Editing a nanobody against a Streptomyces DinB family protein

The target is a DinB family protein from Streptomyces: MSRTFERPPLLADERTSLTGWLELQRKILRWKCDGLSEEDARRSVVPTSPLMTMAGLLVHARWTEHTWLDVVFLGGDSTPNPAFDESAPEDADWSTDGVTLAQVLADYEAQCVHSDEIIAAASLDDVARHPDFPRNRANLRWILTHLIEETGRHAGHADIVRELIDGAKGYY

The starting nanobody, numbered sequentially along its chain, is: QVQLQESGGGLVQAGGSLRLSCAASGNTFGIDAMGWYRQAPGKEREFVAGIYYEETFYADSVKGRFTISRDNAKNTVYLQMNSLKPEDTAVYYCAAEKSGNARLYWGQGTQVTVSS

Here is the predicted structure of the unmutated complex.
Amino acid sequence: MSRTFERPPLLADERTSLTGWLELQRKILRWKCDGLSEEDARRSVVPTSPLMTMAGLLVHARWTEHTWLDVVFLGGDSTPNPAFDESAPEDADWSTDGVTLAQVLADYEAQCVHSDEIIAAASLDDVARHPDFPRNRANLRWILTHLIEETGRHAGHADIVRELIDGAKGYY
Amino acid sequence: QVQLQESGGGLVQAGGSLRLSCAASGNTFGIDAMGWYRQAPGKEREFVAGIYYEETFYADSVKGRFTISRDNAKNTVYLQMNSLKPEDTAVYYCAAEKSGNARLYWGQGTQVTVSS
């Protein structure tokens, strides 16, 4: 079933354009999980990338936003973000262990709402507060552009993974 | 995992020079940034110099005296330290960031001691 998503206005200012393109990528990524069973959402269909499942993509997308906004931009506490757990595997932010697809989606949506609060409270020129180089050199504009790039790239991965699971095609 | 190995530390008289090296080994693909931090006894670790692709960054206290450079083929970063002062005495730590994850990798440190 196709779904209509609104693109940003053609003559939007920079903030409206950046936040609108990010929101579009988020909506597409979430929509690719519609109608999947718990089993199918965890199904590994790319042999060389076994953790790149539909649920894994959403888990990773959640932690990518948390990393760049909560930890890097605000300089906040990295716990419980698995990307910062030195005792965990490097791909721990892809793990769906112990969570349902419903919880994965709810966690992603909650992070996106929180991300938007962070973004709305700051200037695009504000520099990240993370204590360590090079992260403390990025501004919010750079961070938003990177989130658009990464979320969109993973939405493309989701297109392929979904098609391999049940033949569903298209992004809307 | 990335492993970082510092070398080139030692004892030097004020006004002298040292060159530190840091070689990255292990899974080094995708290292975007490398840099140097230092920690003097009883003080917090502080940033000294960093390199992000072709961009270089320096703490104010070392600007003009220290130069960071990188050999991408060897995954090695260098810190040329000139006009050394007793205040530069510290353990110097190498750090690296690898694209695609959020953690920093740290070396074991090398002692630099500047005598007056």

All structures and binding effects here are predicted rather than measured, and they may be mistaken.

The first design applies G50M and F57I to the binder's CDR2, and the pair is predicted to be detrimental to binding. M50 rests against target F133, which the glycine only grazed. I57 also meets F133 but loses the contact that phenylalanine made with target R137. That loss may outweigh the new packing, although the two edits are not separated here. The starting sequence remains the current lead.

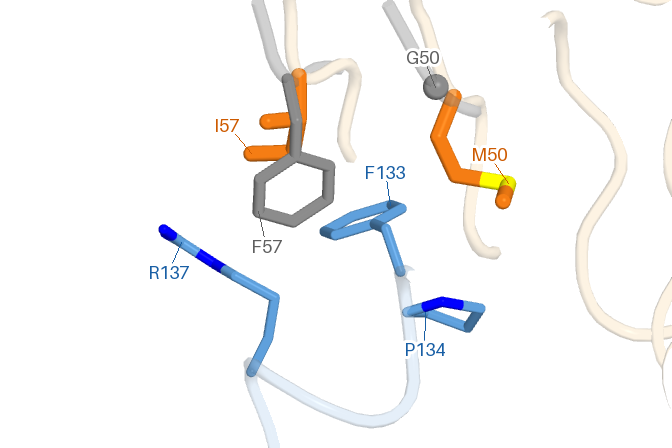
F57I and G50M beside target F133, P134 and R137, with old side chains gray, new ones orange and target residues blue. Only one of the repeated predictions is pictured each time, with dashes for its possible hydrogen bonds; only those that persist from model to model count as bonds in the text.

Carrying A102P and L104P in CDR3, the modelled complex appears about as stable as the current lead. P102 keeps alanine's contact with target F84 and its backbone hydrogen bond to target R135, and also reaches target A83. P104 gives up leucine's packing against target D132 and only brushes R135. A gain and a loss may cancel, and neither edit is kept.

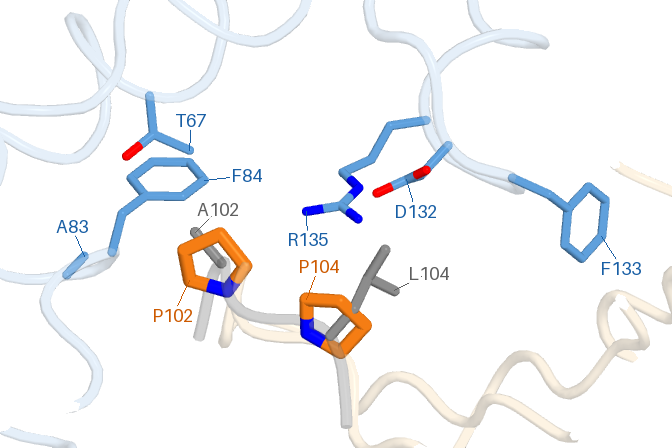
A102P and L104P with target A83, F84, D132 and R135.

Where E97A and Y105G are made in CDR3, the binder's predicted affinity climbs. A97 still sits against target P134 but lacks glutamate's salt bridge to target R135, and G105 loses tyrosine's hydrogen bond to target E90. Meanwhile, binder N101 gains a backbone hydrogen bond to R135. The smaller side chains may let the loop settle better around this arginine. With both edits, this design becomes the current lead.

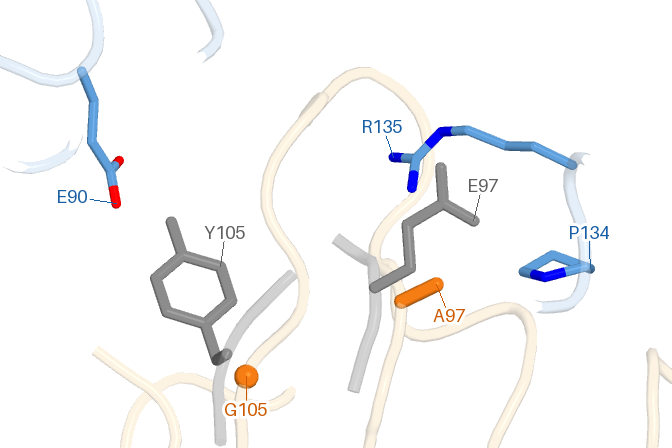
E97A and Y105G with target E90, P134 and R135.

F57I, now made alone, is predicted to be strongly unfavorable for binding. Isoleucine touches target F133 and R137, as phenylalanine does, while binder Y52 gains packing against F133 and binder E55 forms a salt bridge with R137. These contacts do not explain the drop. A flat ring may fit against the target's aromatic and guanidinium groups better than a branched side chain can. F57 stays.

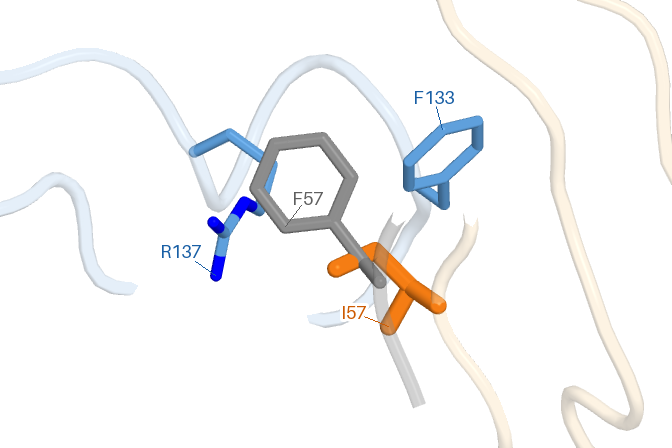
F57I with target F133 and R137.

Applied together, F57Y, A102P and L104F are predicted to harm binding. Y57 retains contact with target F133 and R137. P102 adds target T67 to its contacts with A83 and F84 but loses the backbone hydrogen bond to target R135, and binder R103 gains packing against A83. F104 extends from target D132 to F133 and R135, while binder A97 loses touch with target P134. The larger residue at 104 may disturb the neighboring fit, and the design is set aside.

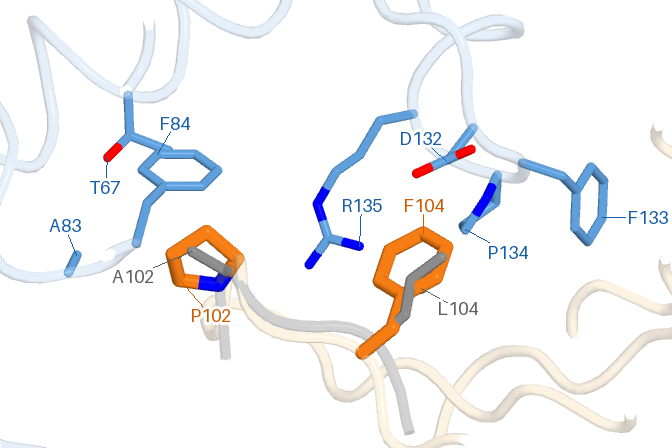
A102P and L104F with target T67, A83, F84 and D132 to R135.

With A97Y and A102E, the modelled complex appears less stable than the current lead. Y97 keeps the contact with target P134 and adds packing against target F133 and a hydrogen bond to its backbone. E102, however, leaves target A83 and F84 and only skims R135, to which alanine's backbone was bonded. The binder shifts, its Y52 parting from P134 and its R103 losing hydrogen bonds to the target backbone at A83 and D85. Either bulk at 97 or charge beside a nonpolar patch could be responsible, and both edits are dropped.

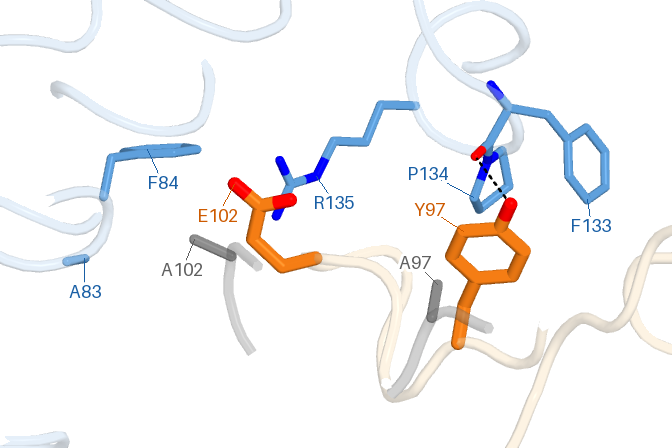
A102E and A97Y with target A83, F84 and F133 to R135.

When A102P is made alone, predicted affinity is essentially preserved. Proline lies against target A83 and F84 as alanine does, but without the backbone hydrogen bond to target R135. Its ring restricts the loop's backbone, which might offset that loss. The current lead keeps A102.

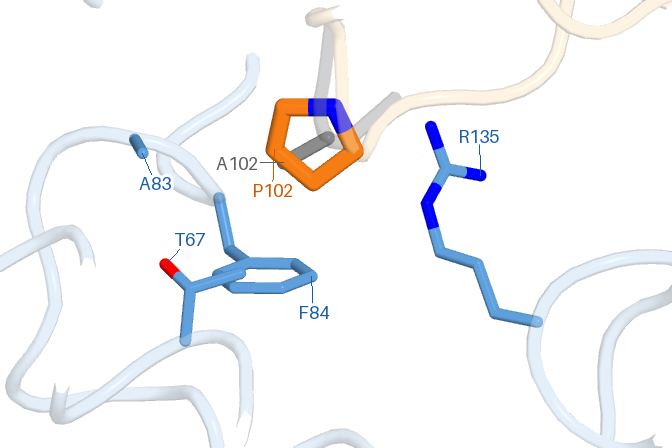
A102P with target T67, A83, F84 and R135.

The combination of F57Y, N101T and A102P is computed to be favorable for binding. Y57 maintains the packing against target F133 and R137, and T101 in CDR3 maintains the backbone hydrogen bond to target R135. P102 trades its own bond to R135 for contact with target T67, and binder R103 gains packing against target A83. The earlier design with F57Y and A102P fared worse, so adding T101, retaining L104, or both appear to matter. All three edits pass into the current lead.

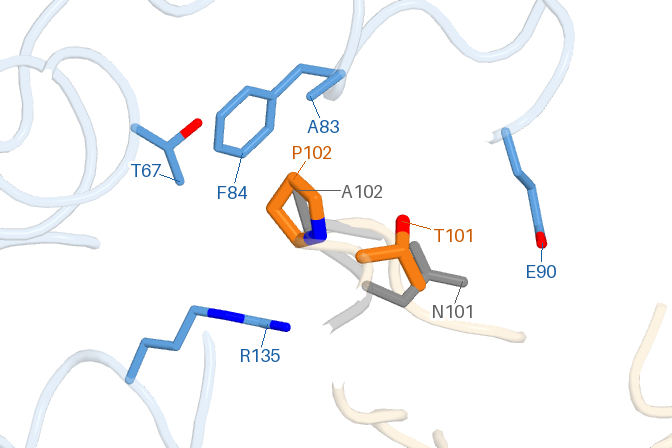
A102P and N101T with target T67, A83, F84, E90 and R135.

Introducing A97R with the reversions Y57F and T101N is predicted to be highly detrimental to binding. The reverted residues keep their target partners, F133 and R137 for position 57 and R135 for position 101. R97 still meets target P134 but places a positive charge near R135. Repulsion is a plausible cause, though the reversions may contribute, and the current lead is unchanged.

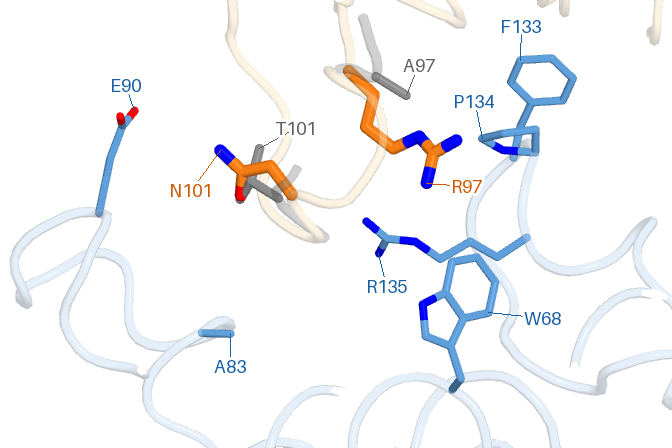
A97R and T101N with target E90, F133, P134 and R135.

Carrying Y57P and A97L, the modelled complex appears far less stable than the current lead. P57 touches target F133 but no longer reaches target R137, which forms a salt bridge with binder E55. Binder A33 in CDR1 also loses its contact with F133. L97 extends beyond target P134 to R135. Losing the aromatic ring at 57 and crowding position 97 could both be costly, and neither edit is retained.

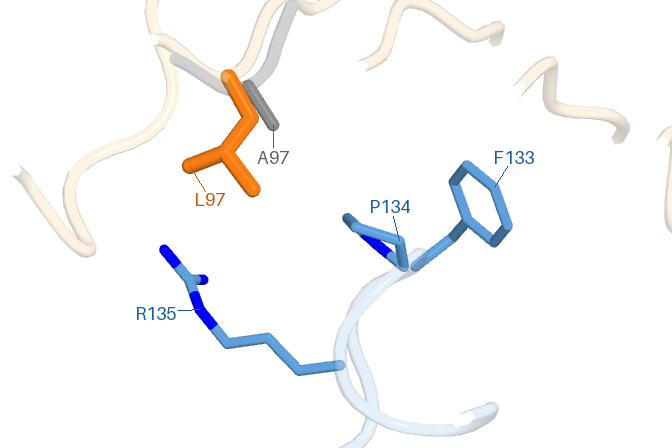
A97L with target F133, P134 and R135.

Where S99D is made in CDR3, predicted affinity slips. Neither serine nor aspartate makes a lasting contact with the target, but binder R103 loses its packing against target A83. The effect therefore seems indirect, perhaps through a change in the loop's preferred shape. S99 is kept.

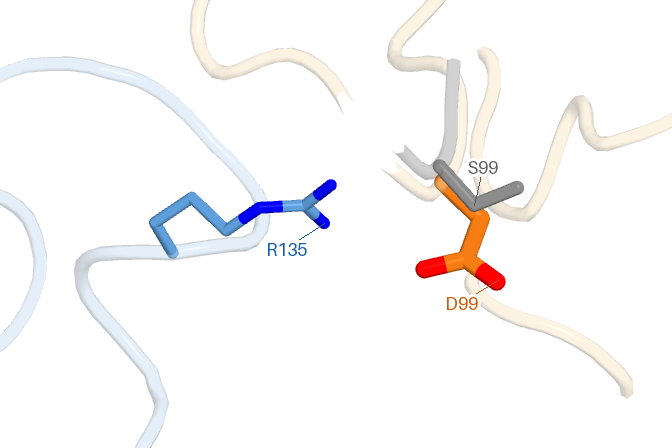
S99D with target R135.

A design combining I51R in CDR2 with A97L and P102D is predicted to be very unfavorable for binding. Position 51 has only glancing contact with target F133 before and after, and L97 again adds target R135 to its contact with P134. D102 stays against target A83 and F84 and gains a backbone hydrogen bond to R135, but loses target T67 and brings a negative charge near target D93. This repulsion and the bulk at 97 are both possible causes. The design is not taken forward.

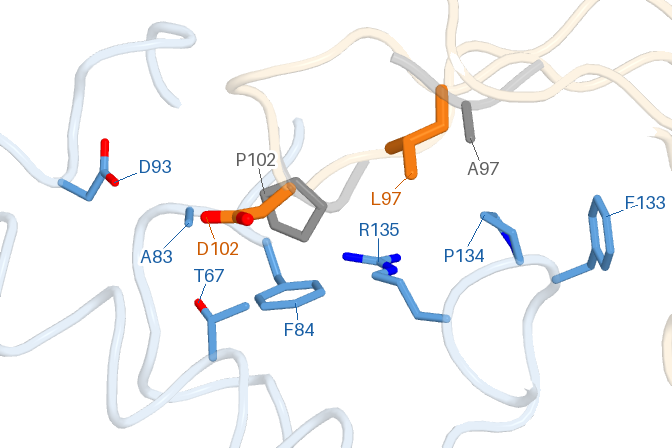
P102D and A97L with target T67, A83, F84, D93, P134 and R135.

Applied to the current lead, I51W, T101E and L104R are expected to weaken binding greatly. W51, like isoleucine, hardly meets target F133, and E101 preserves the backbone hydrogen bond to target R135. R104 still lies against target D132 and adds a hydrogen bond to the F133 backbone, but its charge sits close to R135. Binder A33 loses contact with F133, and binder A97 with target P134. Repulsion and looser packing may together outweigh the new bond, and all three edits are discarded.

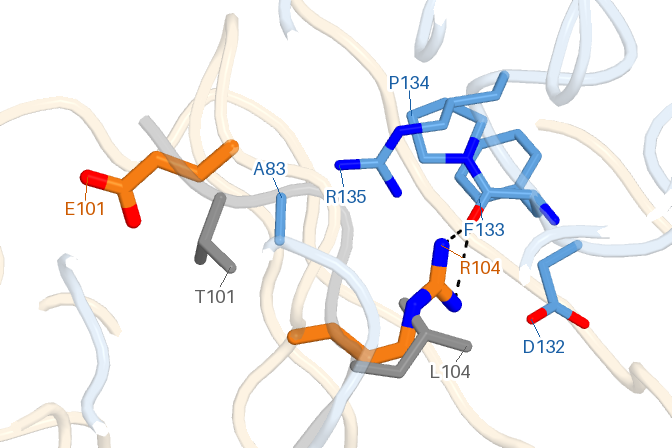
L104R and T101E with target A83 and D132 to R135.

With A97E alone, the modelled complex appears less stable than the current lead. The restored glutamate keeps the contact with target P134, lies against target R135 and recovers its salt bridge to that residue. Even a complementary charge thus fares worse than alanine, possibly because fitting and desolvating the carboxylate costs more than the bridge returns. This suggests that E97A contributed to the earlier gain, and A97 stays.

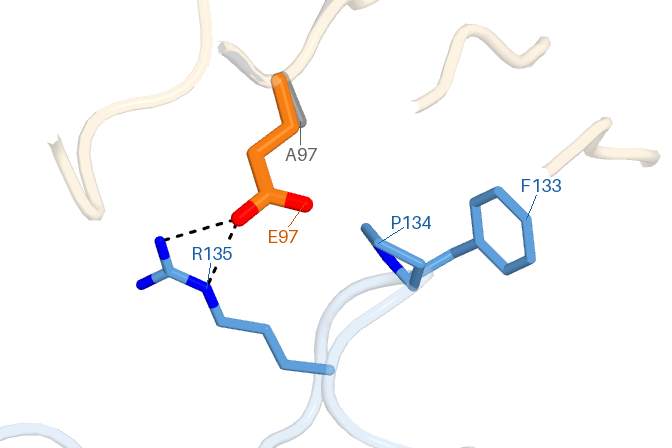
A97E with target F133, P134 and R135.

When Y57E, P102T and L104F are made, predicted affinity falls sharply. E57 still touches target F133, exchanges packing against target R137 for a salt bridge, and hydrogen bonds to target N136. Binder E55 also pairs with R137. T102 keeps proline's packing and adds a hydrogen bond to the backbone of target A83. However, F104 leaves target D132 and only grazes F133 and R135. Binder A33 and A97 lose their packing against target F133 and P134 respectively, and binder Y37 loses its hydrogen bond to the F133 backbone. The new polar contacts apparently cannot replace this central fit, and the current lead stands.

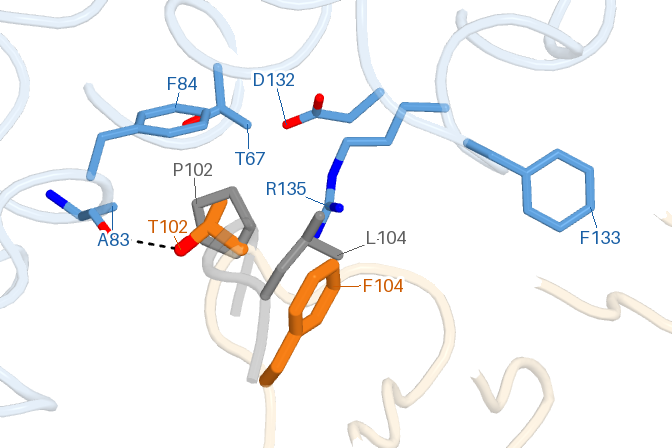
P102T and L104F with target T67, A83, F84, D132, F133 and R135.

G100Y in CDR3 is predicted to be favorable for binding. Glycine has no persistent target contact, and tyrosine only lightly touches target E90 and R135. Nearby, however, binder S99 gains a backbone hydrogen bond to R135, and binder P102 now rests against that arginine too. Replacing a flexible glycine may steady the loop in a shape that fits around R135. The edit is kept.

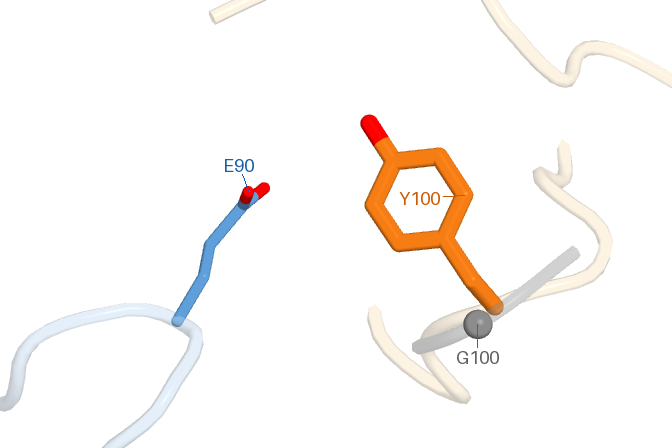
G100Y with target E90.

This last design is the best overall and is predicted to bind far better than the starting nanobody. It carries F57Y, E97A, G100Y, N101T, A102P and Y105G, giving the sequence: QVQLQESGGGLVQAGGSLRLSCAASGNTFGIDAMGWYRQAPGKEREFVAGIYYEETYYADSVKGRFTISRDNAKNTVYLQMNSLKPEDTAVYYCAAAKSYTPRLGWGQGTQVTVSS

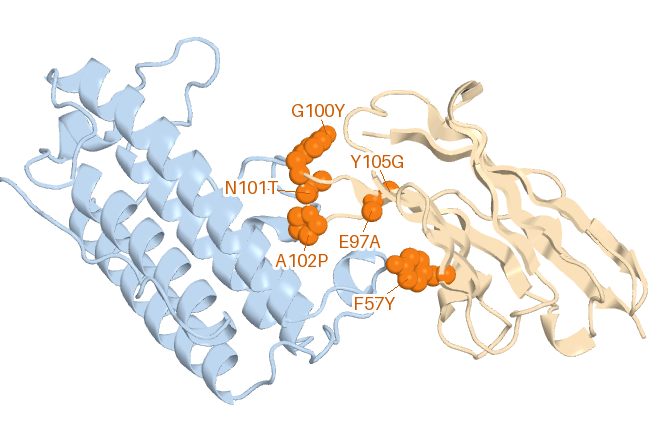
The final complex, with the target pale blue, the binder pale orange and side chains that differ from the start as orange spheres.

The predictions favor a binder that fits closely around the target stretch from D132 to R137. Binder A33, F47, Y52 and Y57 surround target F133, and framework Y37 hydrogen bonds to its backbone. An aromatic residue is preferred at binder position 57, where it also meets target R137. Small alanine is preferred at 97, against target P134, and leucine at 104, against target D132, although alternatives at 104 appear only alongside other edits.

In CDR3, the predictions favor holding target R135 through the backbone of binder S99 and T101, with tyrosine rather than glycine between them. A compact nonpolar residue at 102 suits the target patch of T67, A83 and F84, though proline alone offers no clear gain over alanine. Binder R103, never edited, hydrogen bonds to the target backbone at P82, A83, D85, A88 and P89. The predictions argue against larger residues at 97 and aspartate at 99 and, less certainly, against positive charge near target R135 or acidic residues at 102. Above all, they favor preserving the packing around target F133 and P134 over adding salt bridges.